# Fitting a helical minibinder to a DUF721 domain

A site built largely from helices poses a problem of fit: a binder must cover exposed hydrophobic side chains while accommodating the polar and charged groups between them, which are costly to strip of water. Here the site belonged to a DUF721 domain-containing protein, and its partner was a 91-residue minibinder.

Target sequence, possibly one domain of the protein: MQHISRAIEKFLRKSGLEKGVAQQKALFVWSNVVGEKVAENTEAEKVDHGVLMVKTSTPAWRQELQLQKKDIIKKLNKELRKKVIKDIRFL

Starting binder: SEVIPGETEEEARRRSNREDALEMFILMILVRIVARRIREDKRALRRGDRGARARIAESKRKLRILKRALRMLAAANPLLRGEIERFLAAQ

Predicted structure:
Amino acid sequence: MQHISRAIEKFLRKSGLEKGVAQQKALFVWSNVVGEKVAENTEAEKVDHGVLMVKTSTPAWRQELQLQKKDIIKKLNKELRKKVIKDIRFL
Amino acid sequence: SEVIPGETEEEARRRSNREDALEMFILMILVRIVARRIREDKRALRRGDRGARARIAESKRKLRILKRALRMLAAANPLLRGEIERFLAAQ
Repeated sequence: MQHISRAIEKFLRKSGLEKGVAQQKALFVWSNVVGEKVAENTEAEKVDHGVLMVKTSTPAWRQELQLQKKDIIKKLNKELRKKVIKDIRFL
Repeated sequence: SEVIPGETEEEARRRSNREDALEMFILMILVRIVARRIREDKRALRRGDRGARARIAESKRKLRILKRALRMLAAANPLLRGEIERFLAAQ
């Protein structure tokens, strides 16, 4: 059922808001992209100017995810179907 | 949203409702971001930032567009109407 969501997306695109919408979607697709184990140890907090801020439960998780950062960004932008996440800051 | 082979009508309806709820939350986040930007630019205007007036005008236009998108969603999805109306009333 495409109807209202597509109409709203078209309306927002014509208004120049599509990129902002896609960026904020990152908060909601994080768990799907990184999987349950990672999601249980992280919290995607906000997106600011294309930078996704992610809190981690331990320094070990922060270090591990930093090593995976480029792959995660690629997967996020693929899921968002638009190249809108530029970086991830692990906290 | 894309049709999923083998999905029942009830499953499709639940998926559609989850997609609408996601859209609602994203729109609400953007409303709060744009509203905050207006407040910041009003302070900049008082400090003599001559570009702030134009930014405020553009942000107000975006705010109207986002609120309209939320009302479109509320009209199309009764399950979300109450939450959207309460949010808009608080803005």

At the start, the binder's first helix lay along target Val21, Gln24 and Phe28, and its second covered target Ile4, Ile8, Phe11 and Leu17. Each design was a variant of the incumbent, the best design up to that point. All structures and outcomes here came from computational prediction, and none was measured in a laboratory.

## Leu30→Tyr

Following Leu30→Tyr, predicted binding to the target was enhanced. In the binder's first helix, leucine had rested against target Gly20, Val21 and Gln24, and tyrosine kept those partners. Glycine leaves a helix backbone exposed, and a flat ring may have covered that patch better. Elsewhere, binder Ile33 reached target Gln24 and binder Met72 reached target Ala7, while binder Leu27 eased away from target Leu12. This design became the incumbent.

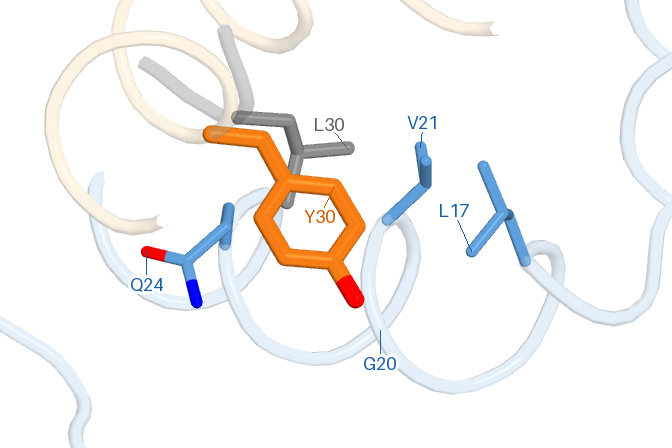
Leu30→Tyr, with the old side chain gray, the new one orange, and target Leu17, Gly20, Val21 and Gln24 blue. The close-ups each come from a single predicted structure, whose polar contacts are dashed; the description keeps to bonds found in a majority of the models.

## Ser16→Val/Leu27→Tyr

Bearing Ser16→Val/Leu27→Tyr, the binder was predicted to bind less strongly. Both substitutions lay in the first helix. Valine only grazed target Met1, which serine had contacted. Tyrosine pressed against target Ile8, Leu12 and Val21, whereas leucine had just brushed Leu12. However, binder Ile29 and Ile33 lost target Gln24, and binder Ala69 lost target Phe11. The ring may have propped the surfaces apart, though neither substitution was tested alone. Both were dropped.

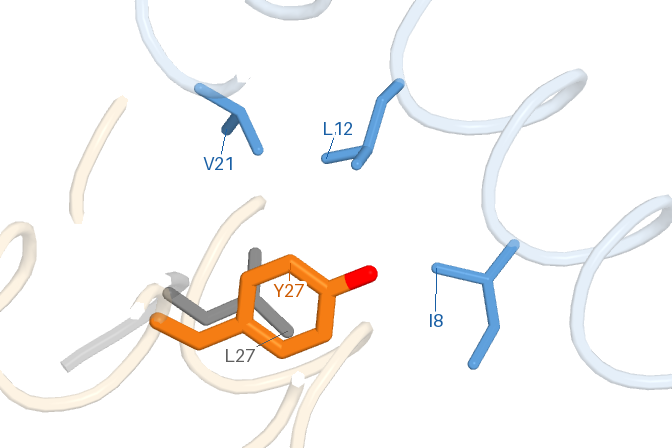
Leu27→Tyr beside target Ile8, Leu12 and Val21.

## Ser16→His/Phe25→Lys

With Ser16→His/Phe25→Lys, modelled binding improved greatly relative to the incumbent. Histidine lay against target His3, in a loop, where serine had met target Met1. Farther along the first helix, lysine kept phenylalanine's contact with target Phe28. Lysine can lay its carbon chain on a ring while leaving its charge in water, which may have suited this position. The gain could not be divided between the substitutions, and both were carried forward.

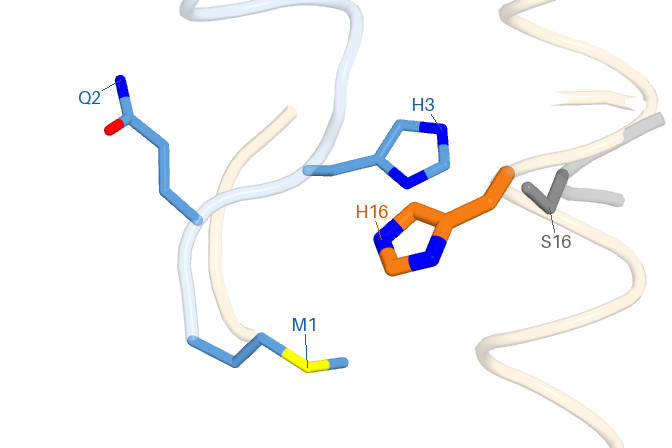
Ser16→His with target Met1, Gln2 and His3.

## Lys25→Ile/Lys62→Leu

After Lys25→Ile/Lys62→Leu, the binder was expected to bind far more loosely. Binder Lys25 had leaned on target Phe28, and binder Lys62, in the second helix, on target Leu17. The variant could not be placed reliably on the target, so there were no new contacts to explain the loss or assign it to either substitution. Both lysines stayed.

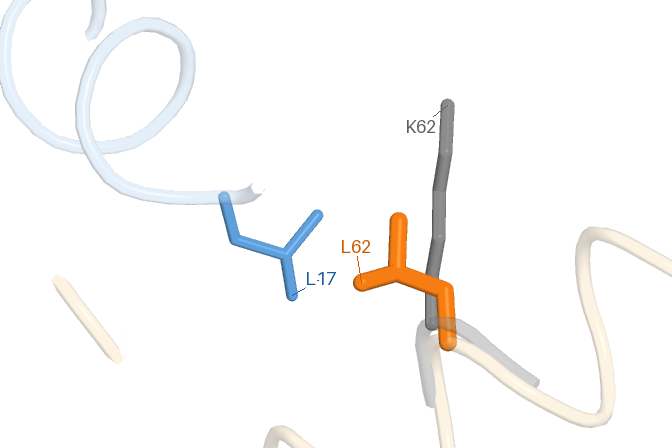
Lys62→Leu near target Leu17, with the variant superimposed on the earlier design's pose.

## Ala69→Val

Following Ala69→Val, computed binding was essentially unaltered. Alanine in the second helix had touched target Phe11, and valine extended that reach to target Ile8 and Leu12. Meanwhile, binder Met72 lost its own contact with target Phe11, so the extra bulk may simply have traded one hydrophobic interaction for another. Alanine was retained.

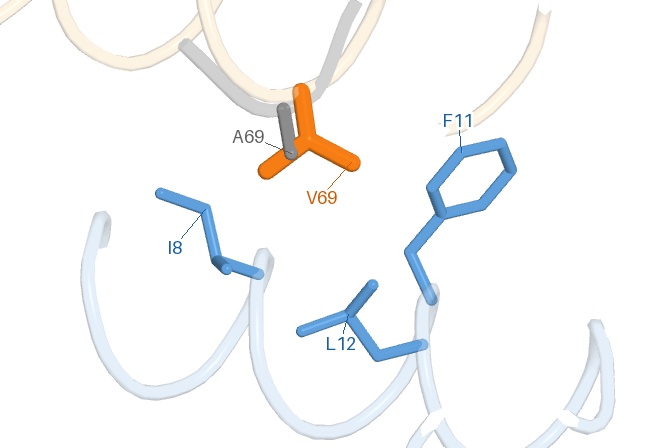
Ala69→Val among target Ile8, Phe11 and Leu12.

## His16→Glu

Bearing the His16→Glu substitution, the binder was predicted to bind with much the same strength. Glutamate sat against target His3 just as histidine had, suggesting that this contact did not require a ring on the binder's side. The incumbent kept histidine.

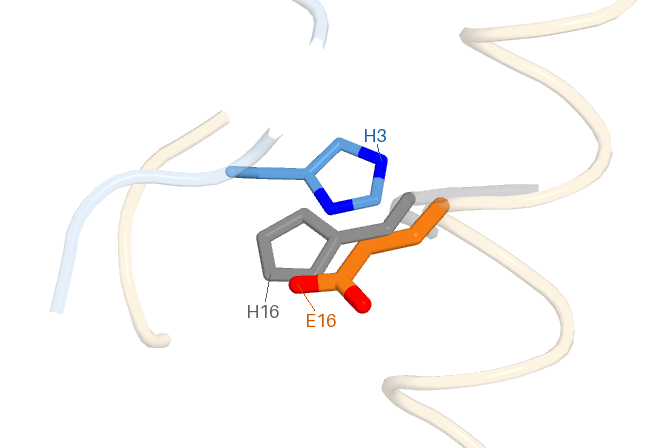
His16→Glu next to target His3.

## Ile33→Leu

With Ile33→Leu, predicted binding improved over the incumbent. Isoleucine in the first helix had rested on target Gln24, whereas leucine only skimmed that residue and the target's strand residues Val47 and Asp48. Binder Arg36 also came near target Lys46, a normally unfavorable pairing of positive charges. These contacts did not explain the gain. The Leu33 design became the incumbent.

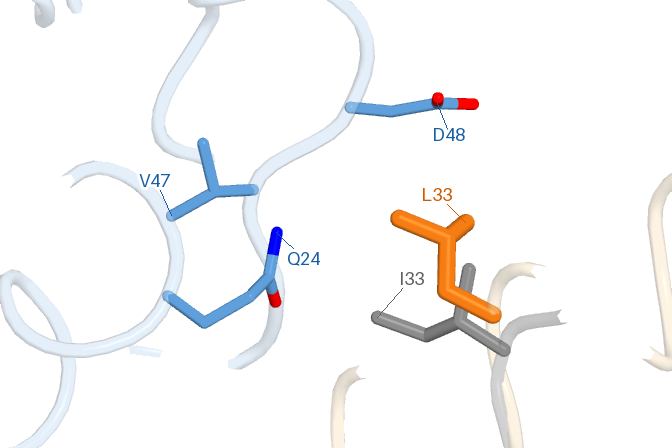
Ile33→Leu with target Gln24, Val47 and Asp48.

## His16→Glu in the Leu33 background

After His16→Glu was applied to the new incumbent, the binder was expected to bind about as before. Either side chain again met target His3, so the position's tolerance for glutamate appeared to survive the change farther along the helix. Histidine remained.

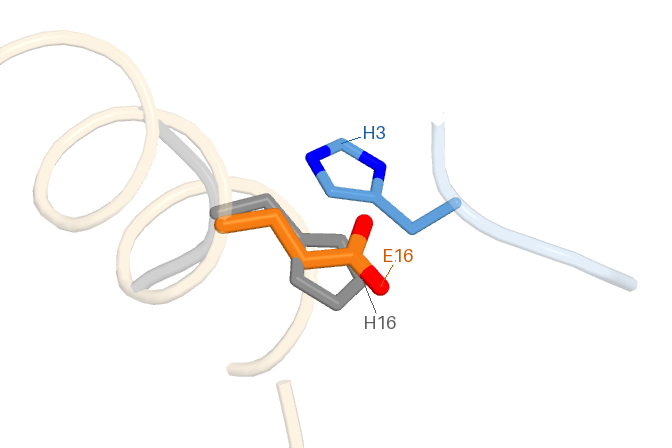
His16→Glu alongside target His3.

## Arg68→Lys

Following Arg68→Lys, modelled binding was about the same. Both residues lay against target Phe11 from the second helix. Each offers a hydrocarbon stalk tipped with a positive charge, and those shared features were probably enough here. The substitution was not adopted.

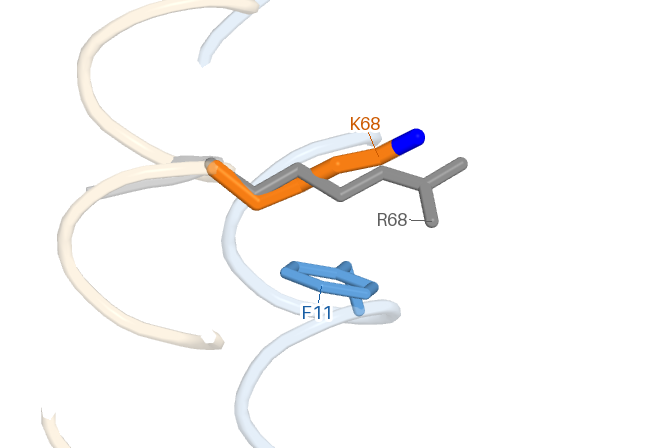
Arg68→Lys beside target Phe11.

## Ile26→Glu

Bearing Ile26→Glu, the binder was predicted to bind far less strongly. Isoleucine had nestled among target Val21, Gln24, Lys25 and Phe28, central to the first helix's binding face. Glutamate kept the others but lost Val21, which binder Leu27 now contacted. The likely cost was replacing a hydrophobic side chain with a carboxylate in a sheltered spot, and no salt bridge to target Lys25 appeared in compensation. Isoleucine stayed.

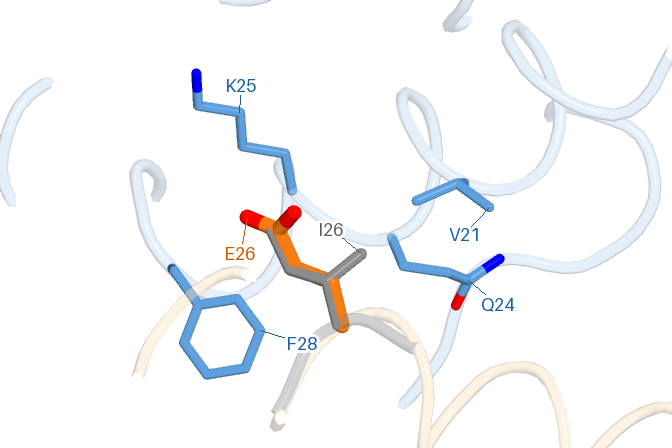
Ile26→Glu amid target Val21, Gln24, Lys25 and Phe28.

## Arg61→Leu/Leu66→Phe

With Arg61→Leu/Leu66→Phe, computed binding deteriorated sharply relative to the incumbent. In the second helix, arginine had hydrogen-bonded to the backbone of target Ser15, and its replacement found no lasting partner. Phenylalanine kept position 66 against target Leu17 and added target Leu12.

The first helix's contacts changed too. Binder Glu23 formed a salt bridge with target Lys25, and binder Tyr30 hydrogen-bonded to the backbone of target Gly20, but binder Lys25 lost target Phe28 and binder Ile29 lost target Gln24 and Leu27. The missing arginine bond, crowding by the ring, or both could have been responsible. Neither substitution was kept.

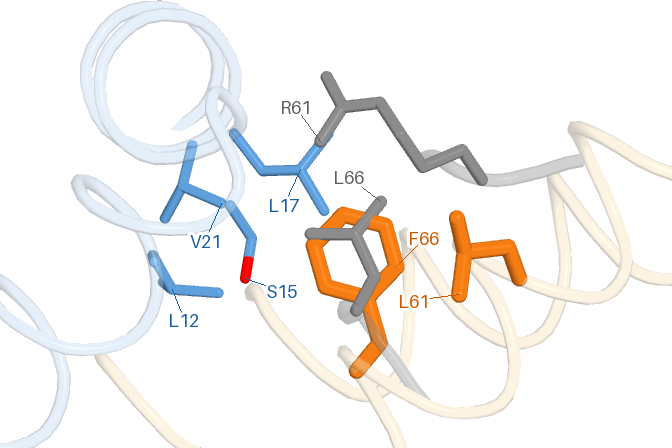
Arg61→Leu/Leu66→Phe with target Leu12, Ser15, Leu17 and Val21.

## Ala76→Gly

After Ala76→Gly, the binder was expected to bind much as it had. Removing the methyl group reduced this second-helix contact with target Ile4 to a faint touch, so that contact probably contributed little. The incumbent was unchanged.

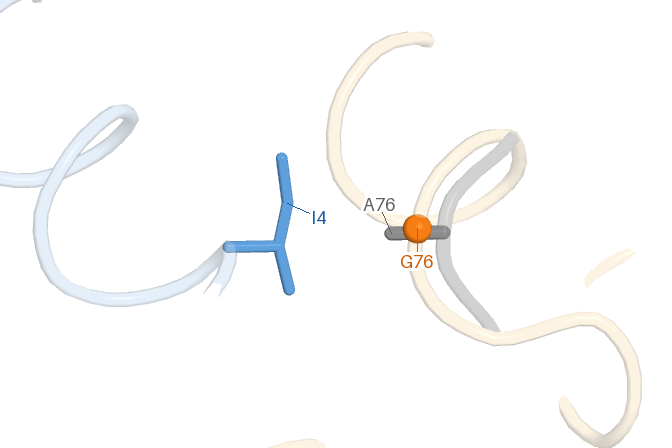
Ala76→Gly near target Ile4.

## Tyr30→Met/Leu33→Ser

Following Tyr30→Met/Leu33→Ser, predicted binding was greatly reduced. Methionine retained tyrosine's partners, target Gly20, Val21 and Gln24, while serine gave up leucine's light contacts with target Gln24, Val47 and Asp48. Binder Ile29 lost target Gln24 and Leu27, and binder Arg36 moved away from target Lys46. The smaller side chains plausibly covered this stretch less well, although their separate effects were unknown. The pair was discarded.

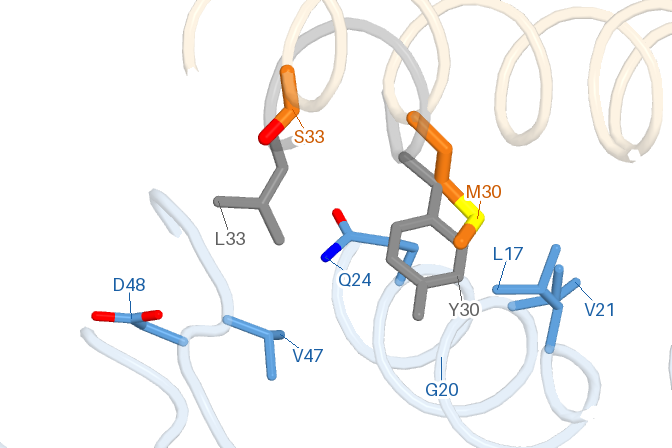
Tyr30→Met/Leu33→Ser with target Leu17, Gly20, Val21, Gln24, Val47 and Asp48.

## Leu22→Trp/Tyr30→His

Bearing Leu22→Trp/Tyr30→His, the binder was modelled as binding much less strongly. Leucine in the first helix had touched target Phe28, but tryptophan met target Val29 instead. Histidine kept target Gly20 and Val21 but lost Gln24, as did binder Ile29. Either the displaced contact at position 22 or the smaller, more polar ring at 30 may have hurt. The incumbent stood.

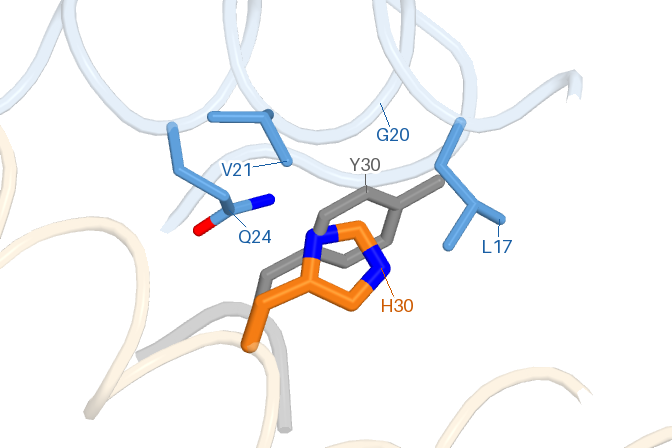
Tyr30→His facing target Leu17, Gly20, Val21 and Gln24.

## Tyr30→Trp

With Tyr30→Trp, predicted binding fell far below the incumbent's. Tryptophan kept target Gly20, Val21 and Gln24 and added Leu17. Yet binder Ile26 lost target Val21, binder Ile29 lost target Gln24, and binder Met72 lost target Ala7. Since tyrosine had outperformed leucine, this suggested a site with room for a single ring, where a fused pair disturbed the wider fit. Tyrosine was retained.

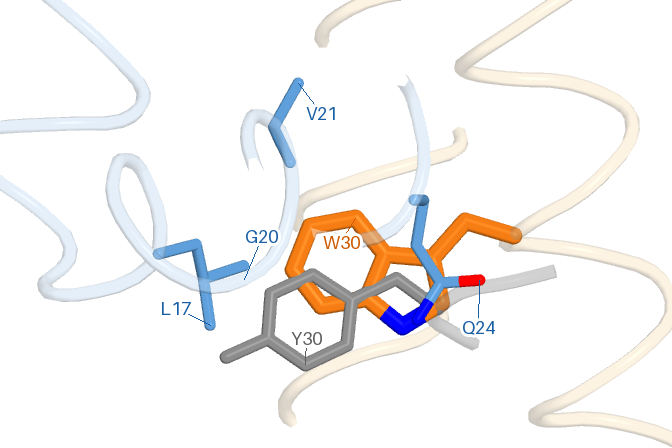
Tyr30→Trp against target Leu17, Gly20, Val21 and Gln24.

## Leu27→Lys/Arg61→His

After Leu27→Lys/Arg61→His, the binder was expected to bind much more loosely. Binder Leu27 had lightly brushed target Leu12, and binder Arg61 had bonded to the backbone of target Ser15. No dependable bound arrangement emerged for the variant. A charge beside hydrophobic residues and a side chain too short for the backbone bond were both possible causes, but remained conjecture. Neither substitution was carried forward.

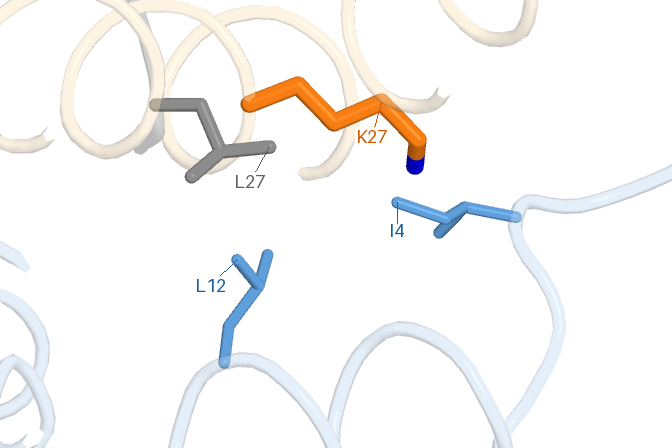
Leu27→Lys with target Ile4 and Leu12.

## Glu23→Leu/Ile29→Ala

Following Glu23→Leu/Ile29→Ala, predicted binding was enhanced. In the first helix, glutamate had lain against target Ile8, and leucine met both Ile8 and target Ser5. Alanine kept target Phe28 but gave up isoleucine's contacts with target Gln24 and Leu27. Binder Asp20 gained a hydrogen bond to target Ser5, binder Leu27 settled on target Leu12, and binder Leu33 on target Asp48, while binder Met72 lost target Ala7.

Leucine probably suited its hydrophobic neighbor, and alanine may have allowed closer seating, though neither was isolated. The result also cautioned against blaming earlier losses on the broken contact between binder Ile29 and target Gln24. Both substitutions were kept.

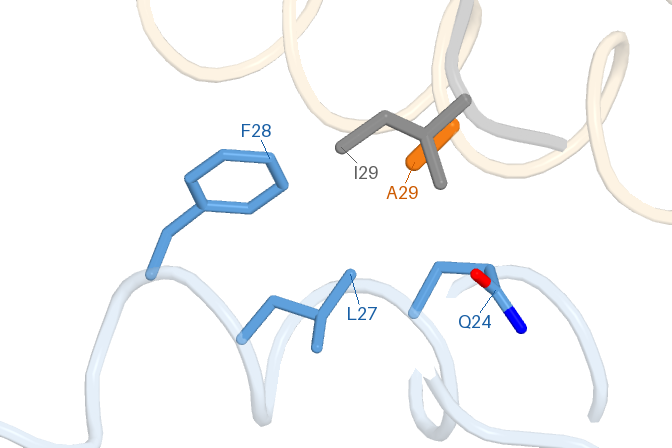
Ile29→Ala beside target Gln24, Leu27 and Phe28.

## The resulting binder

This last design was the best overall. It carried Ser16→His/Glu23→Leu/Phe25→Lys/Ile29→Ala/Leu30→Tyr/Ile33→Leu, had a confidently modelled interface, and was predicted to bind far better than the starting binder.

Final sequence: SEVIPGETEEEARRRHNREDALLMKILMAYVRLVARRIREDKRALRRGDRGARARIAESKRKLRILKRALRMLAAANPLLRGEIERFLAAQ

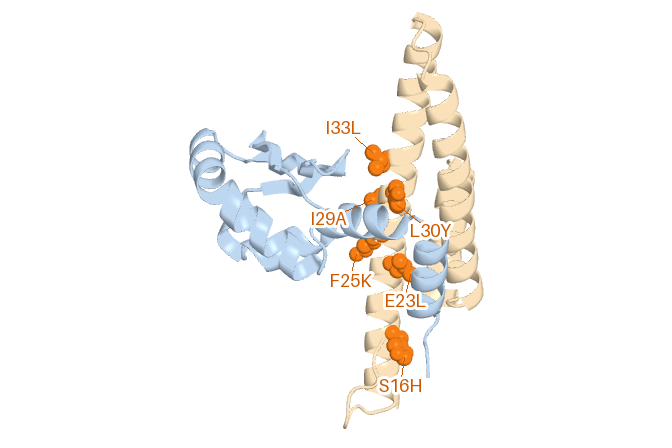
The final complex, with the target pale blue, the binder pale orange, and side chains that differ from the start as orange spheres.

## What this target wants from a binder

On the binder's first helix, the predictions favored hydrophobic Ile26 and a tyrosine at 30 against the target helix running from Gly20 to Phe28, with leucine preferred to isoleucine at 33. Binder His16 with Lys25, and Leu23 with Ala29, were favored as pairs. Polar contacts flanked this core, linking binder Asp20 to target His3 and Ser5, and binder Arg37 to target Asp48.

On the second helix, the favored design used Ile65, Leu66, Ala69, Met72 and Leu73 to cover target Ile8, Phe11, Leu12 and Leu17. It also kept binder Arg61 for a backbone hydrogen bond and Lys62 against target Leu17, although both were replaced only in pairs. Glutamate at binder position 16, lysine at 68, valine at 69 and glycine at 76 made little predicted difference.

The predictions most directly disfavored glutamate at binder position 26 and tryptophan at 30. With less certainty, paired substitutions argued against tyrosine or lysine at 27, large rings at 22 and 66, methionine or histidine at 30, and serine at 33. Overall, they favored side chains that fitted the available space, since bulkier ones often gained local contacts while costing others elsewhere.